The binder covers a mostly helical face of a bacterial DUF2508 family protein, where tyrosines and aliphatic side chains lie among polar and charged ones. The binder is a nanobody, numbered sequentially along its chain rather than by an antibody scheme. All structures here are computed models, and the binding outcomes are predictions drawn from them, not measurements.

Target sequence: MFGKKKNPATYDEKYLLQELMMTKKAMYTAYSNLDNVTDPDLIDCYIYQLNSEQKRYNYLLAKAKESQLSASEF

Starting nanobody: QVQLVESGGGLVQAGGSLRLSCAASGYTSSIRWWGWFRQAPGKEREGVAAMNVKGDKTLYADSVKGRFTISRDKGKNTVYLQMDSLKPEDTATYYCAAIILDSSGIVILQWGQGTQVTVSS

Computed backbone of the complex, before any changes:
Amino acid sequence: MFGKKKNPATYDEKYLLQELMMTKKAMYTAYSNLDNVTDPDLIDCYIYQLNSEQKRYNYLLAKAKESQLSASEF
Amino acid sequence: QVQLVESGGGLVQAGGSLRLSCAASGYTSSIRWWGWFRQAPGKEREGVAAMNVKGDKTLYADSVKGRFTISRDKGKNTVYLQMDSLKPEDTATYYCAAIILDSSGIVILQWGQGTQVTVSS
Repeated sequence: MFGKKKNPATYDEKYLLQELMMTKKAMYTAYSNLDNVTDPDLIDCYIYQLNSEQKRYNYLLAKAKESQLSASEF
Repeated sequence: QVQLVESGGGLVQAGGSLRLSCAASGYTSSIRWWGWFRQAPGKEREGVAAMNVKGDKTLYADSVKGRFTISRDKGKNTVYLQMDSLKPEDTATYYCAAIILDSSGIVILQWGQGTQVTVSS
């Protein structure tokens, strides 16, 4: 099975997984802070944080899937 | 996977009223927060109103407090924004948002496509 070429970013794949985990934790932290908020201006802050982290999460997830697809064999 | 669809936007005279609706479909039992946001041309999207799923916590932007009311139907996955005493500065695209926490602990912020509200002087 010598036609199989892994994405040269195996090191990048490890970083992608670590970044996904950190982004997921950041989103949960923003959500948890929302439950304790009383100031509407802080709601905007936490929603902007959630939106930003979700965009980053989706970007990293797409990169991880792209890496898996390019490395996939039957 | 949750989809949000807003409705009820339109053209209204200053001092008038509108009620926006946001219907959710999909895995709606995972919704923990509802929100309404708005964006006028050339401006940042801003929070207008929010409520938790239990309904015991509601928050409003100072600019709409006393004029707008967020509410939801118990047993239905629909949230409303009652907008009274409308002003031309309320003209914007209004977006529904939901914060979803699934059983795996993943937090998702879901947006609707928006509905236009235009308040004429």

## Phenylalanine at 33

What happens to binding when the binder carries Trp33Phe in CDR1? It is predicted to improve. Tryptophan packs against the target's Tyr31 and Leu34 and hydrogen-bonds to Asp35, whereas phenylalanine keeps only the Leu34 contact. Fewer contacts do not explain a gain, though the smaller ring may fit more easily. The mutation is carried forward.

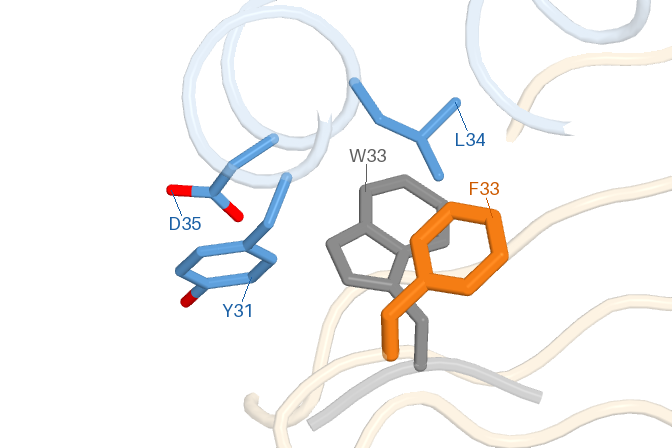
Trp33Phe beside target Tyr31, Leu34 and Asp35, with the old side chain gray, the new one orange and target residues blue. Throughout, dashed lines are the polar contacts of just the one model drawn; a bond that most other predictions lack is treated as absent in the text.

## Glycine at 32

Does Arg32Gly in CDR1 make the association less stable? Yes, according to the prediction. Arginine lies against the target's Tyr31, which glycine hardly reaches. Other contacts shift, with gains at target Asp35 and Pro40 and losses at Tyr28, Tyr48 and Tyr57. Glycine may both uncover the ring and loosen the loop, so arginine stays.

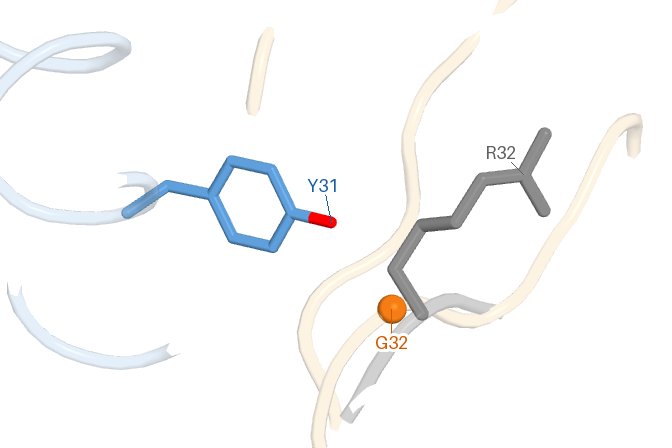
Arg32Gly with target Tyr31.

## Arginine at 99

Which direction does binding move with Ile99Arg in CDR3? Sharply downward, in the model. Isoleucine nestles against the target's Tyr31, Leu34 and Leu50, while the arginine variant yields no reliable bound arrangement. A long, charged side chain probably cannot be buried in this hydrophobic patch.

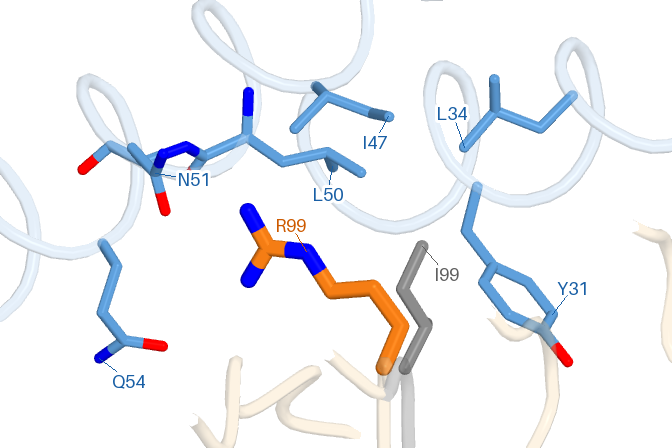
Ile99Arg with target Tyr31, Leu34, Ile47, Leu50, Asn51 and Gln54.

## Isoleucine at 52

Is the CDR2 variant Asn52Ile likely to gain or lose affinity? It is expected to gain. Asparagine makes no consistent contact, but isoleucine rests against the target's Asp35. The binder's Lys54 also meets Asp35 and its Phe33 reaches target Ile47, although contacts with target Lys24 and Tyr57 disappear. A nonpolar side chain may help this loop settle onto the surface. The mutation joins Trp33Phe in the best design so far.

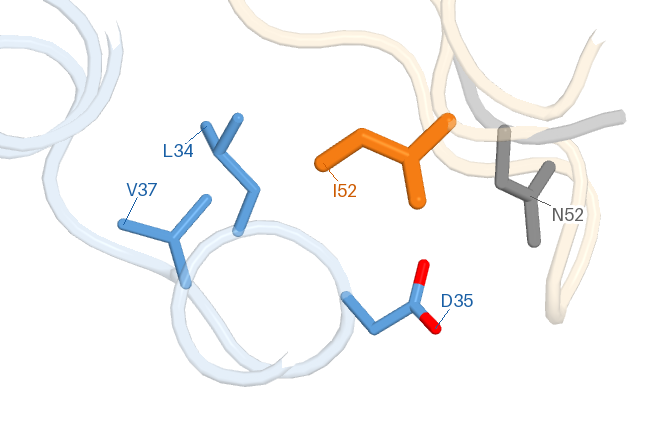
Asn52Ile with target Leu34, Asp35 and Val37.

## Isoleucine at 101

Does Leu101Ile in CDR3 retain, exceed or fall short of the binding of the best design so far? It retains it, by prediction. The side chain trades the target's Tyr28 for Tyr31, and binder Lys54 stops packing on target Asp35. One tyrosine seems as good a partner as the other, and leucine stays.

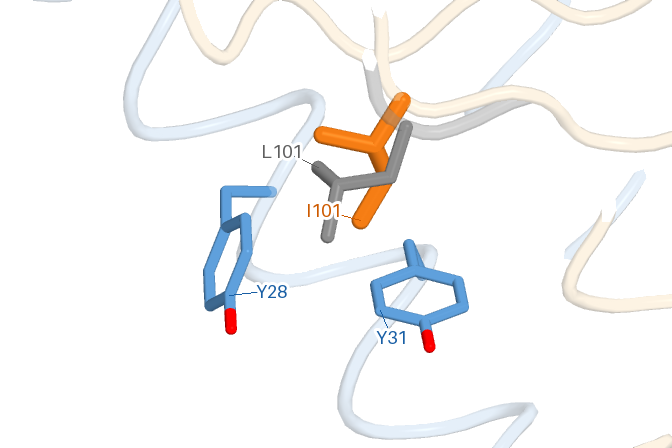
Leu101Ile with target Tyr28 and Tyr31.

## Isoleucine at 59

Would Leu59Ile in CDR2 count as affinity maturation? No, predicted affinity stays flat. Isoleucine keeps leucine's contacts with the target's Val37 and Ile43 and adds Pro40, while binder Lys54 loses its packing on target Asp35. Either isomer appears to suit this nonpolar spot, and the mutation is not kept.

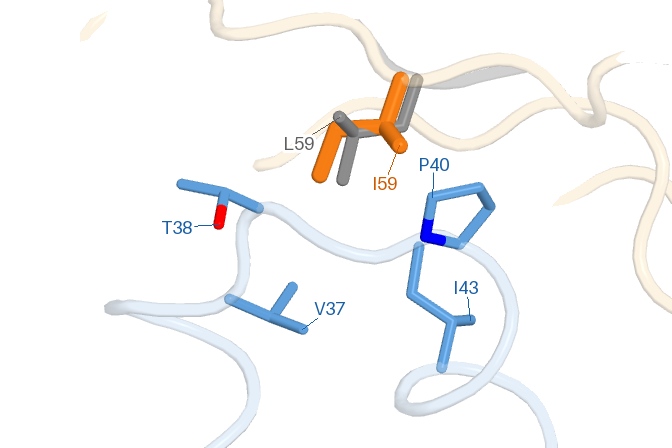
Leu59Ile with target Val37, Thr38, Pro40 and Ile43.

## Isoleucine at 107

How does binding respond to Val107Ile in CDR3? It is expected to stay level. Both side chains touch the target's Met27, Tyr28, Tyr31 and Leu50, though binder Leu101 now loses target Tyr28. The extra carbon seems to be accommodated without benefit, so valine remains.

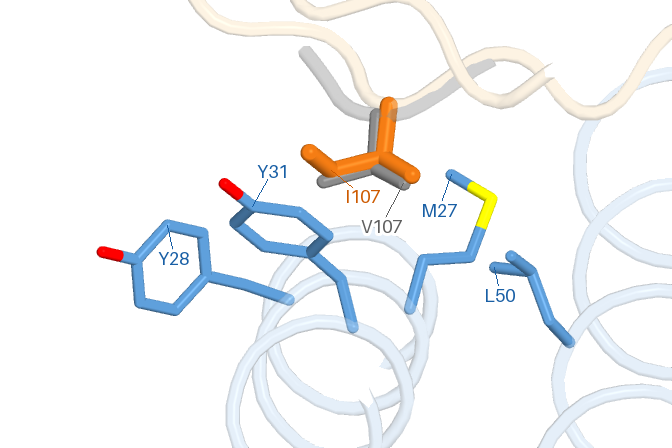
Val107Ile with target Met27, Tyr28, Tyr31 and Leu50.

## Valine at 101

Does Leu101Val destabilize the complex? No, computed stability is about the same. Like isoleucine, valine moves from the target's Tyr28 to Tyr31. This position apparently accepts several aliphatic shapes, and leucine is retained.

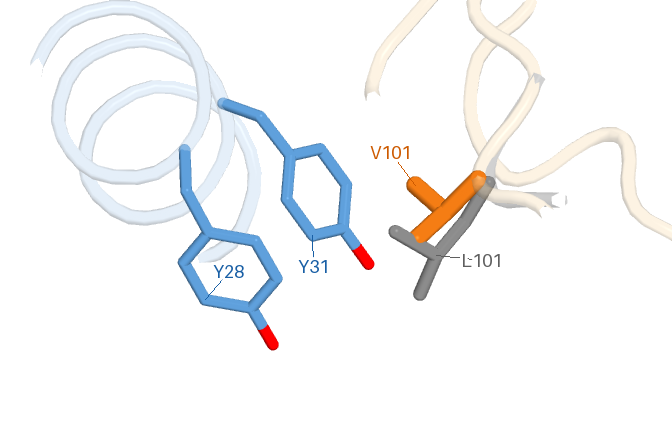
Leu101Val with target Tyr28 and Tyr31.

## Valine at 108

Which way does Ile108Val in CDR3 move binding? Neither way, the model suggests. Both residues merely graze the target's Gln54, so the missing carbon probably has little to do at the interface. The design stays as it is.

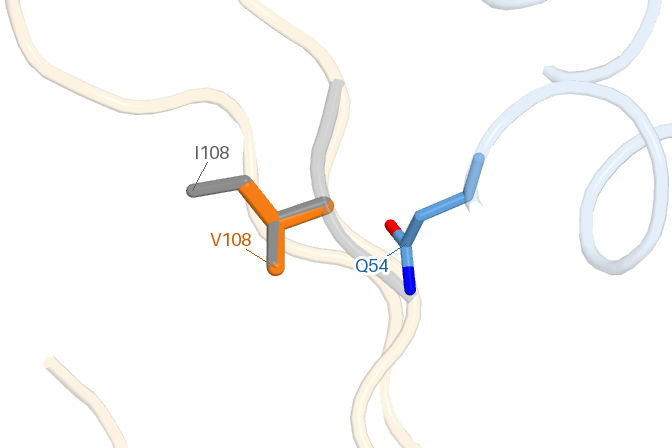
Ile108Val with target Gln54.

## Leucine at 107

Is Val107Leu likely to gain or lose affinity? The prediction is a loss. Leucine keeps the target's Tyr28 and Tyr31 but gives up Met27 and Leu50. Nearby contacts rearrange, with some gained and others lost, including the hydrogen bond from binder Trp111 to target Asn51. Since isoleucine is tolerated, this site probably prefers branching next to the backbone, at the beta carbon.

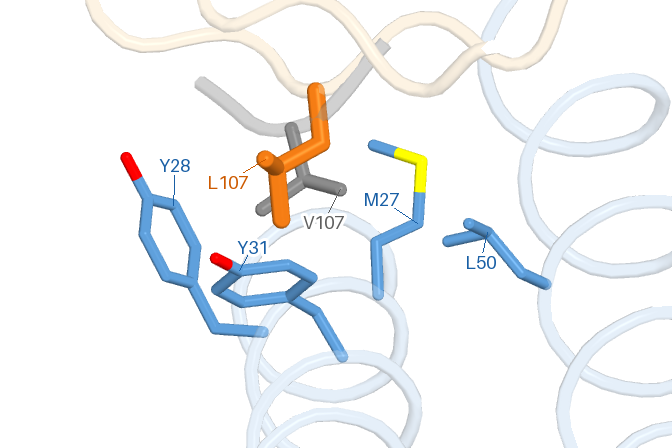
Val107Leu with target Met27, Tyr28, Tyr31 and Leu50.

## Leucine at 106

Does Ile106Leu in CDR3 match, exceed or trail the best design so far? It exceeds it in predicted binding. Isoleucine packs only on the target's Lys24, while leucine also reaches Met27 and Tyr57, and binder Ser104 regains a backbone hydrogen bond to Lys24. Branching farther from the backbone may let leucine span these side chains. The mutation is carried forward with Trp33Phe and Asn52Ile.

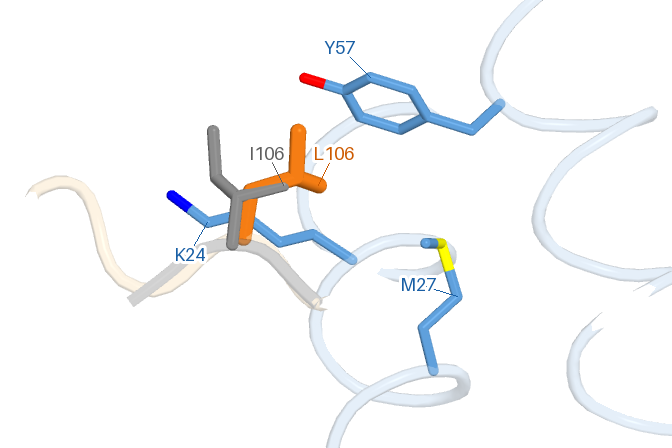
Ile106Leu with target Lys24, Met27 and Tyr57.

## Tyrosine at 106

Would Leu106Tyr mature affinity? No, it is predicted to erode it. Tyrosine touches the same target residues, Lys24, Met27 and Tyr57, so the contacts leave the loss unexplained. Its rigid ring may fit less comfortably, and leucine stays.

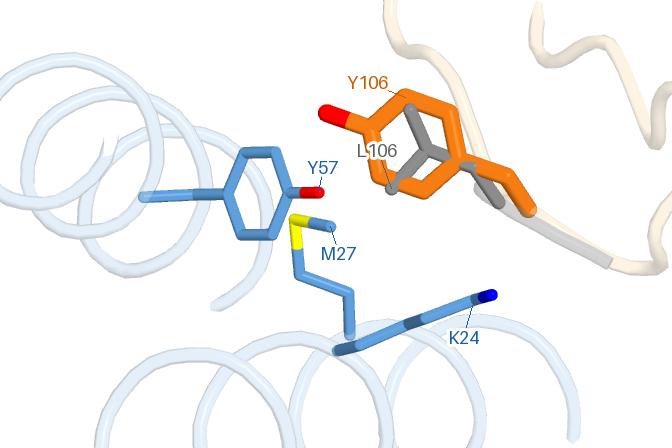
Leu106Tyr with target Lys24, Met27 and Tyr57.

## Serine at 108

What happens to binding with Ile108Ser? Modelled binding holds level. Serine, like isoleucine, only brushes the target's Gln54. Tolerance of even a small polar residue suggests that this side chain contributes little, and the mutation is not adopted.

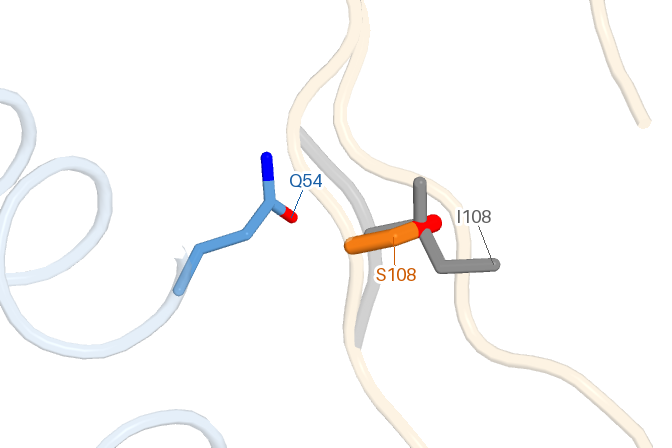
Ile108Ser with target Gln54.

## Serine at 109

Does Leu109Ser in CDR3 make the association less stable? Yes, it is predicted to be far less stable. Leucine packs against the target's Ile47, Leu50 and Asn51 and makes a backbone hydrogen bond to Gln54. Serine keeps that bond and adds hydrogen bonds to Asn51 and Gln54, but packs only on Leu50, while binder Ile99 loses target Tyr31. The new polar bonds apparently cannot replace the hydrophobic burial.

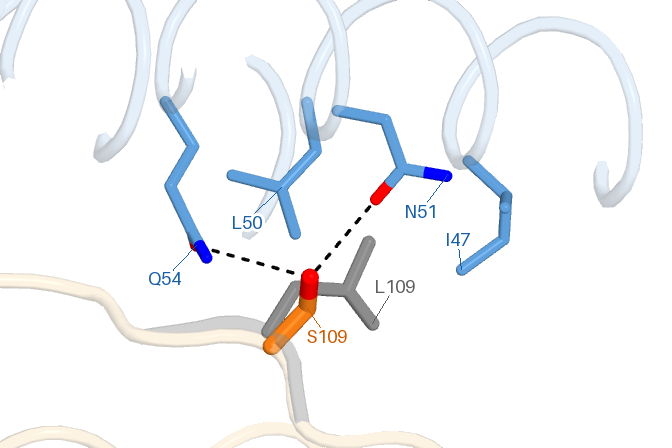
Leu109Ser with target Ile47, Leu50, Asn51 and Gln54.

## Valine at 52

In which direction does Ile52Val shift binding? The prediction stays flat. Valine still rests on the target's Asp35, although binder Phe33 loses target Ile47. A smaller nonpolar group seems sufficient but no better, so isoleucine remains.

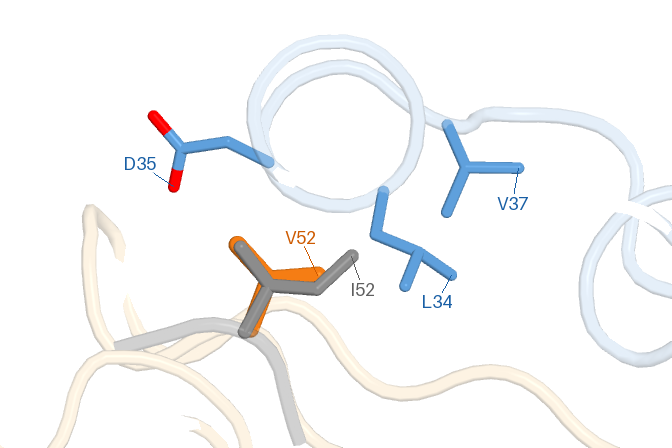
Ile52Val with target Leu34, Asp35 and Val37.

## Methionine at 52

Should Ile52Met gain or lose affinity? Neither, as affinity is expected to hold. Methionine packs on the target's Leu34 instead of Asp35, and the salt bridge from binder Lys54 to Asp35 disappears. The new packing may offset that loss, or the bridge may matter little. Isoleucine is kept.

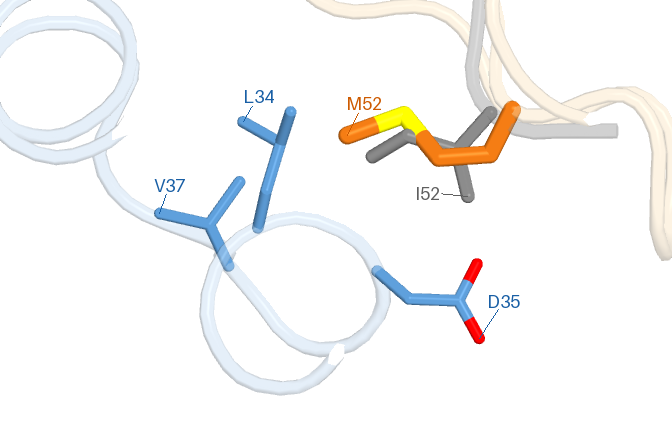
Ile52Met with target Leu34, Asp35 and Val37.

## Valine at 109

Does Leu109Val keep, surpass or fall short of the binding of the best design so far? It falls short in the model. Valine holds on to the target's Leu50 and the backbone bond to Gln54 but misses Ile47 and Asn51. Binder Trp111 picks up packing on Asn51, while binder Val107 loses Leu50. Valine is nonpolar but probably too short to fill the space.

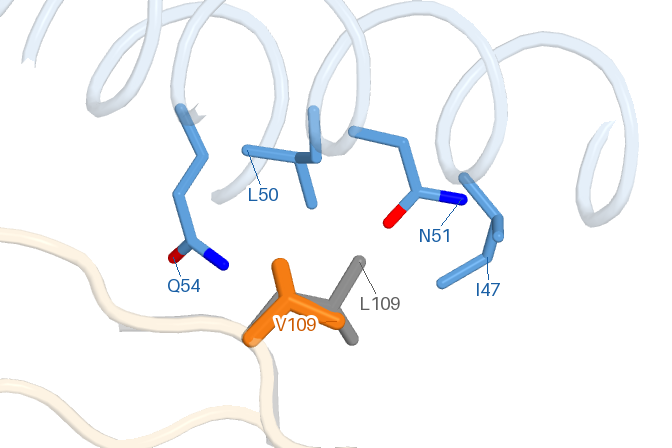
Leu109Val with target Ile47, Leu50, Asn51 and Gln54.

## Tryptophan at 52

Is Ile52Trp an affinity-maturing mutation? No, computed affinity is about the same. Tryptophan packs on the target's Leu34, Asp35 and Ile43 and hydrogen-bonds to the Leu34 backbone. Meanwhile, binder Lys54 loses its salt bridge, and binder Phe33 and Val107 lose target Ile47 and Leu50, respectively. Gains and losses may cancel, and isoleucine stays.

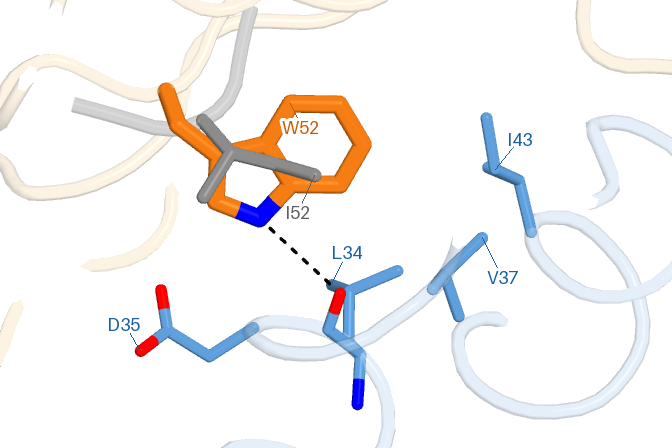
Ile52Trp with target Leu34, Asp35, Val37 and Ile43.

## Tyrosine at 109

What becomes of binding with Leu109Tyr? It is predicted to deteriorate greatly. Tyrosine keeps the target's Ile47 and Asn51 and the backbone bond to Gln54, but neither it nor binder Val107 packs on target Leu50. The bulky ring probably disrupts a site that leucine fills closely.

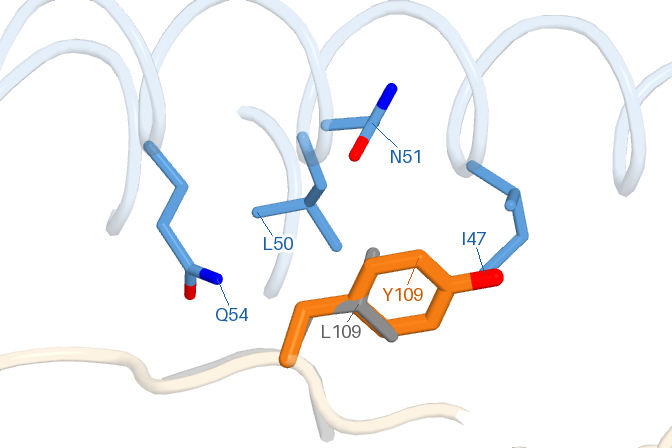
Leu109Tyr with target Ile47, Leu50, Asn51 and Gln54.

## What the target wants

The best design overall carries Trp33Phe, Asn52Ile and Ile106Leu. It is predicted to bind far better than the starting nanobody, with a confidently modelled interface.

Final sequence: QVQLVESGGGLVQAGGSLRLSCAASGYTSSIRFWGWFRQAPGKEREGVAAMIVKGDKTLYADSVKGRFTISRDKGKNTVYLQMDSLKPEDTATYYCAAIILDSSGLVILQWGQGTQVTVSS

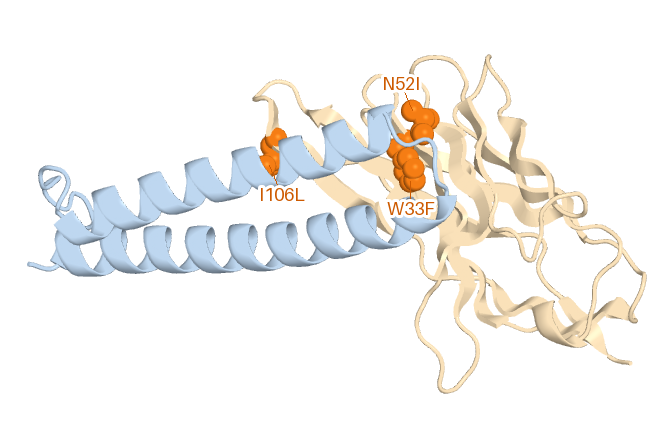
The final complex, with the target pale blue, the binder pale orange and side chains that differ from the start as orange spheres.

The predictions favor closely fitted aliphatic side chains in CDR3. The binder's Ile99, Val107 and Leu109 converge on the target's Leu50 and together cover Met27, Tyr28, Tyr31 and Ile47. Binder position 107 prefers valine or isoleucine, while 109 does best with leucine. So does 106, against target Lys24, Met27 and Tyr57.

In the other binder loops, the predictions favor arginine over glycine at 32, phenylalanine over tryptophan at 33, and a hydrophobic residue of varied size at 52, beside target Leu34 and Asp35. Binder positions 59 and 101 accept the aliphatic swaps tried, and 108 tolerates even serine.

The models argue most strongly against arginine at binder position 99 and serine or tyrosine at 109, and also against valine at 109, leucine at 107 and tyrosine at 106. On this surface, they favor a good nonpolar fit over added bulk or extra hydrogen bonds.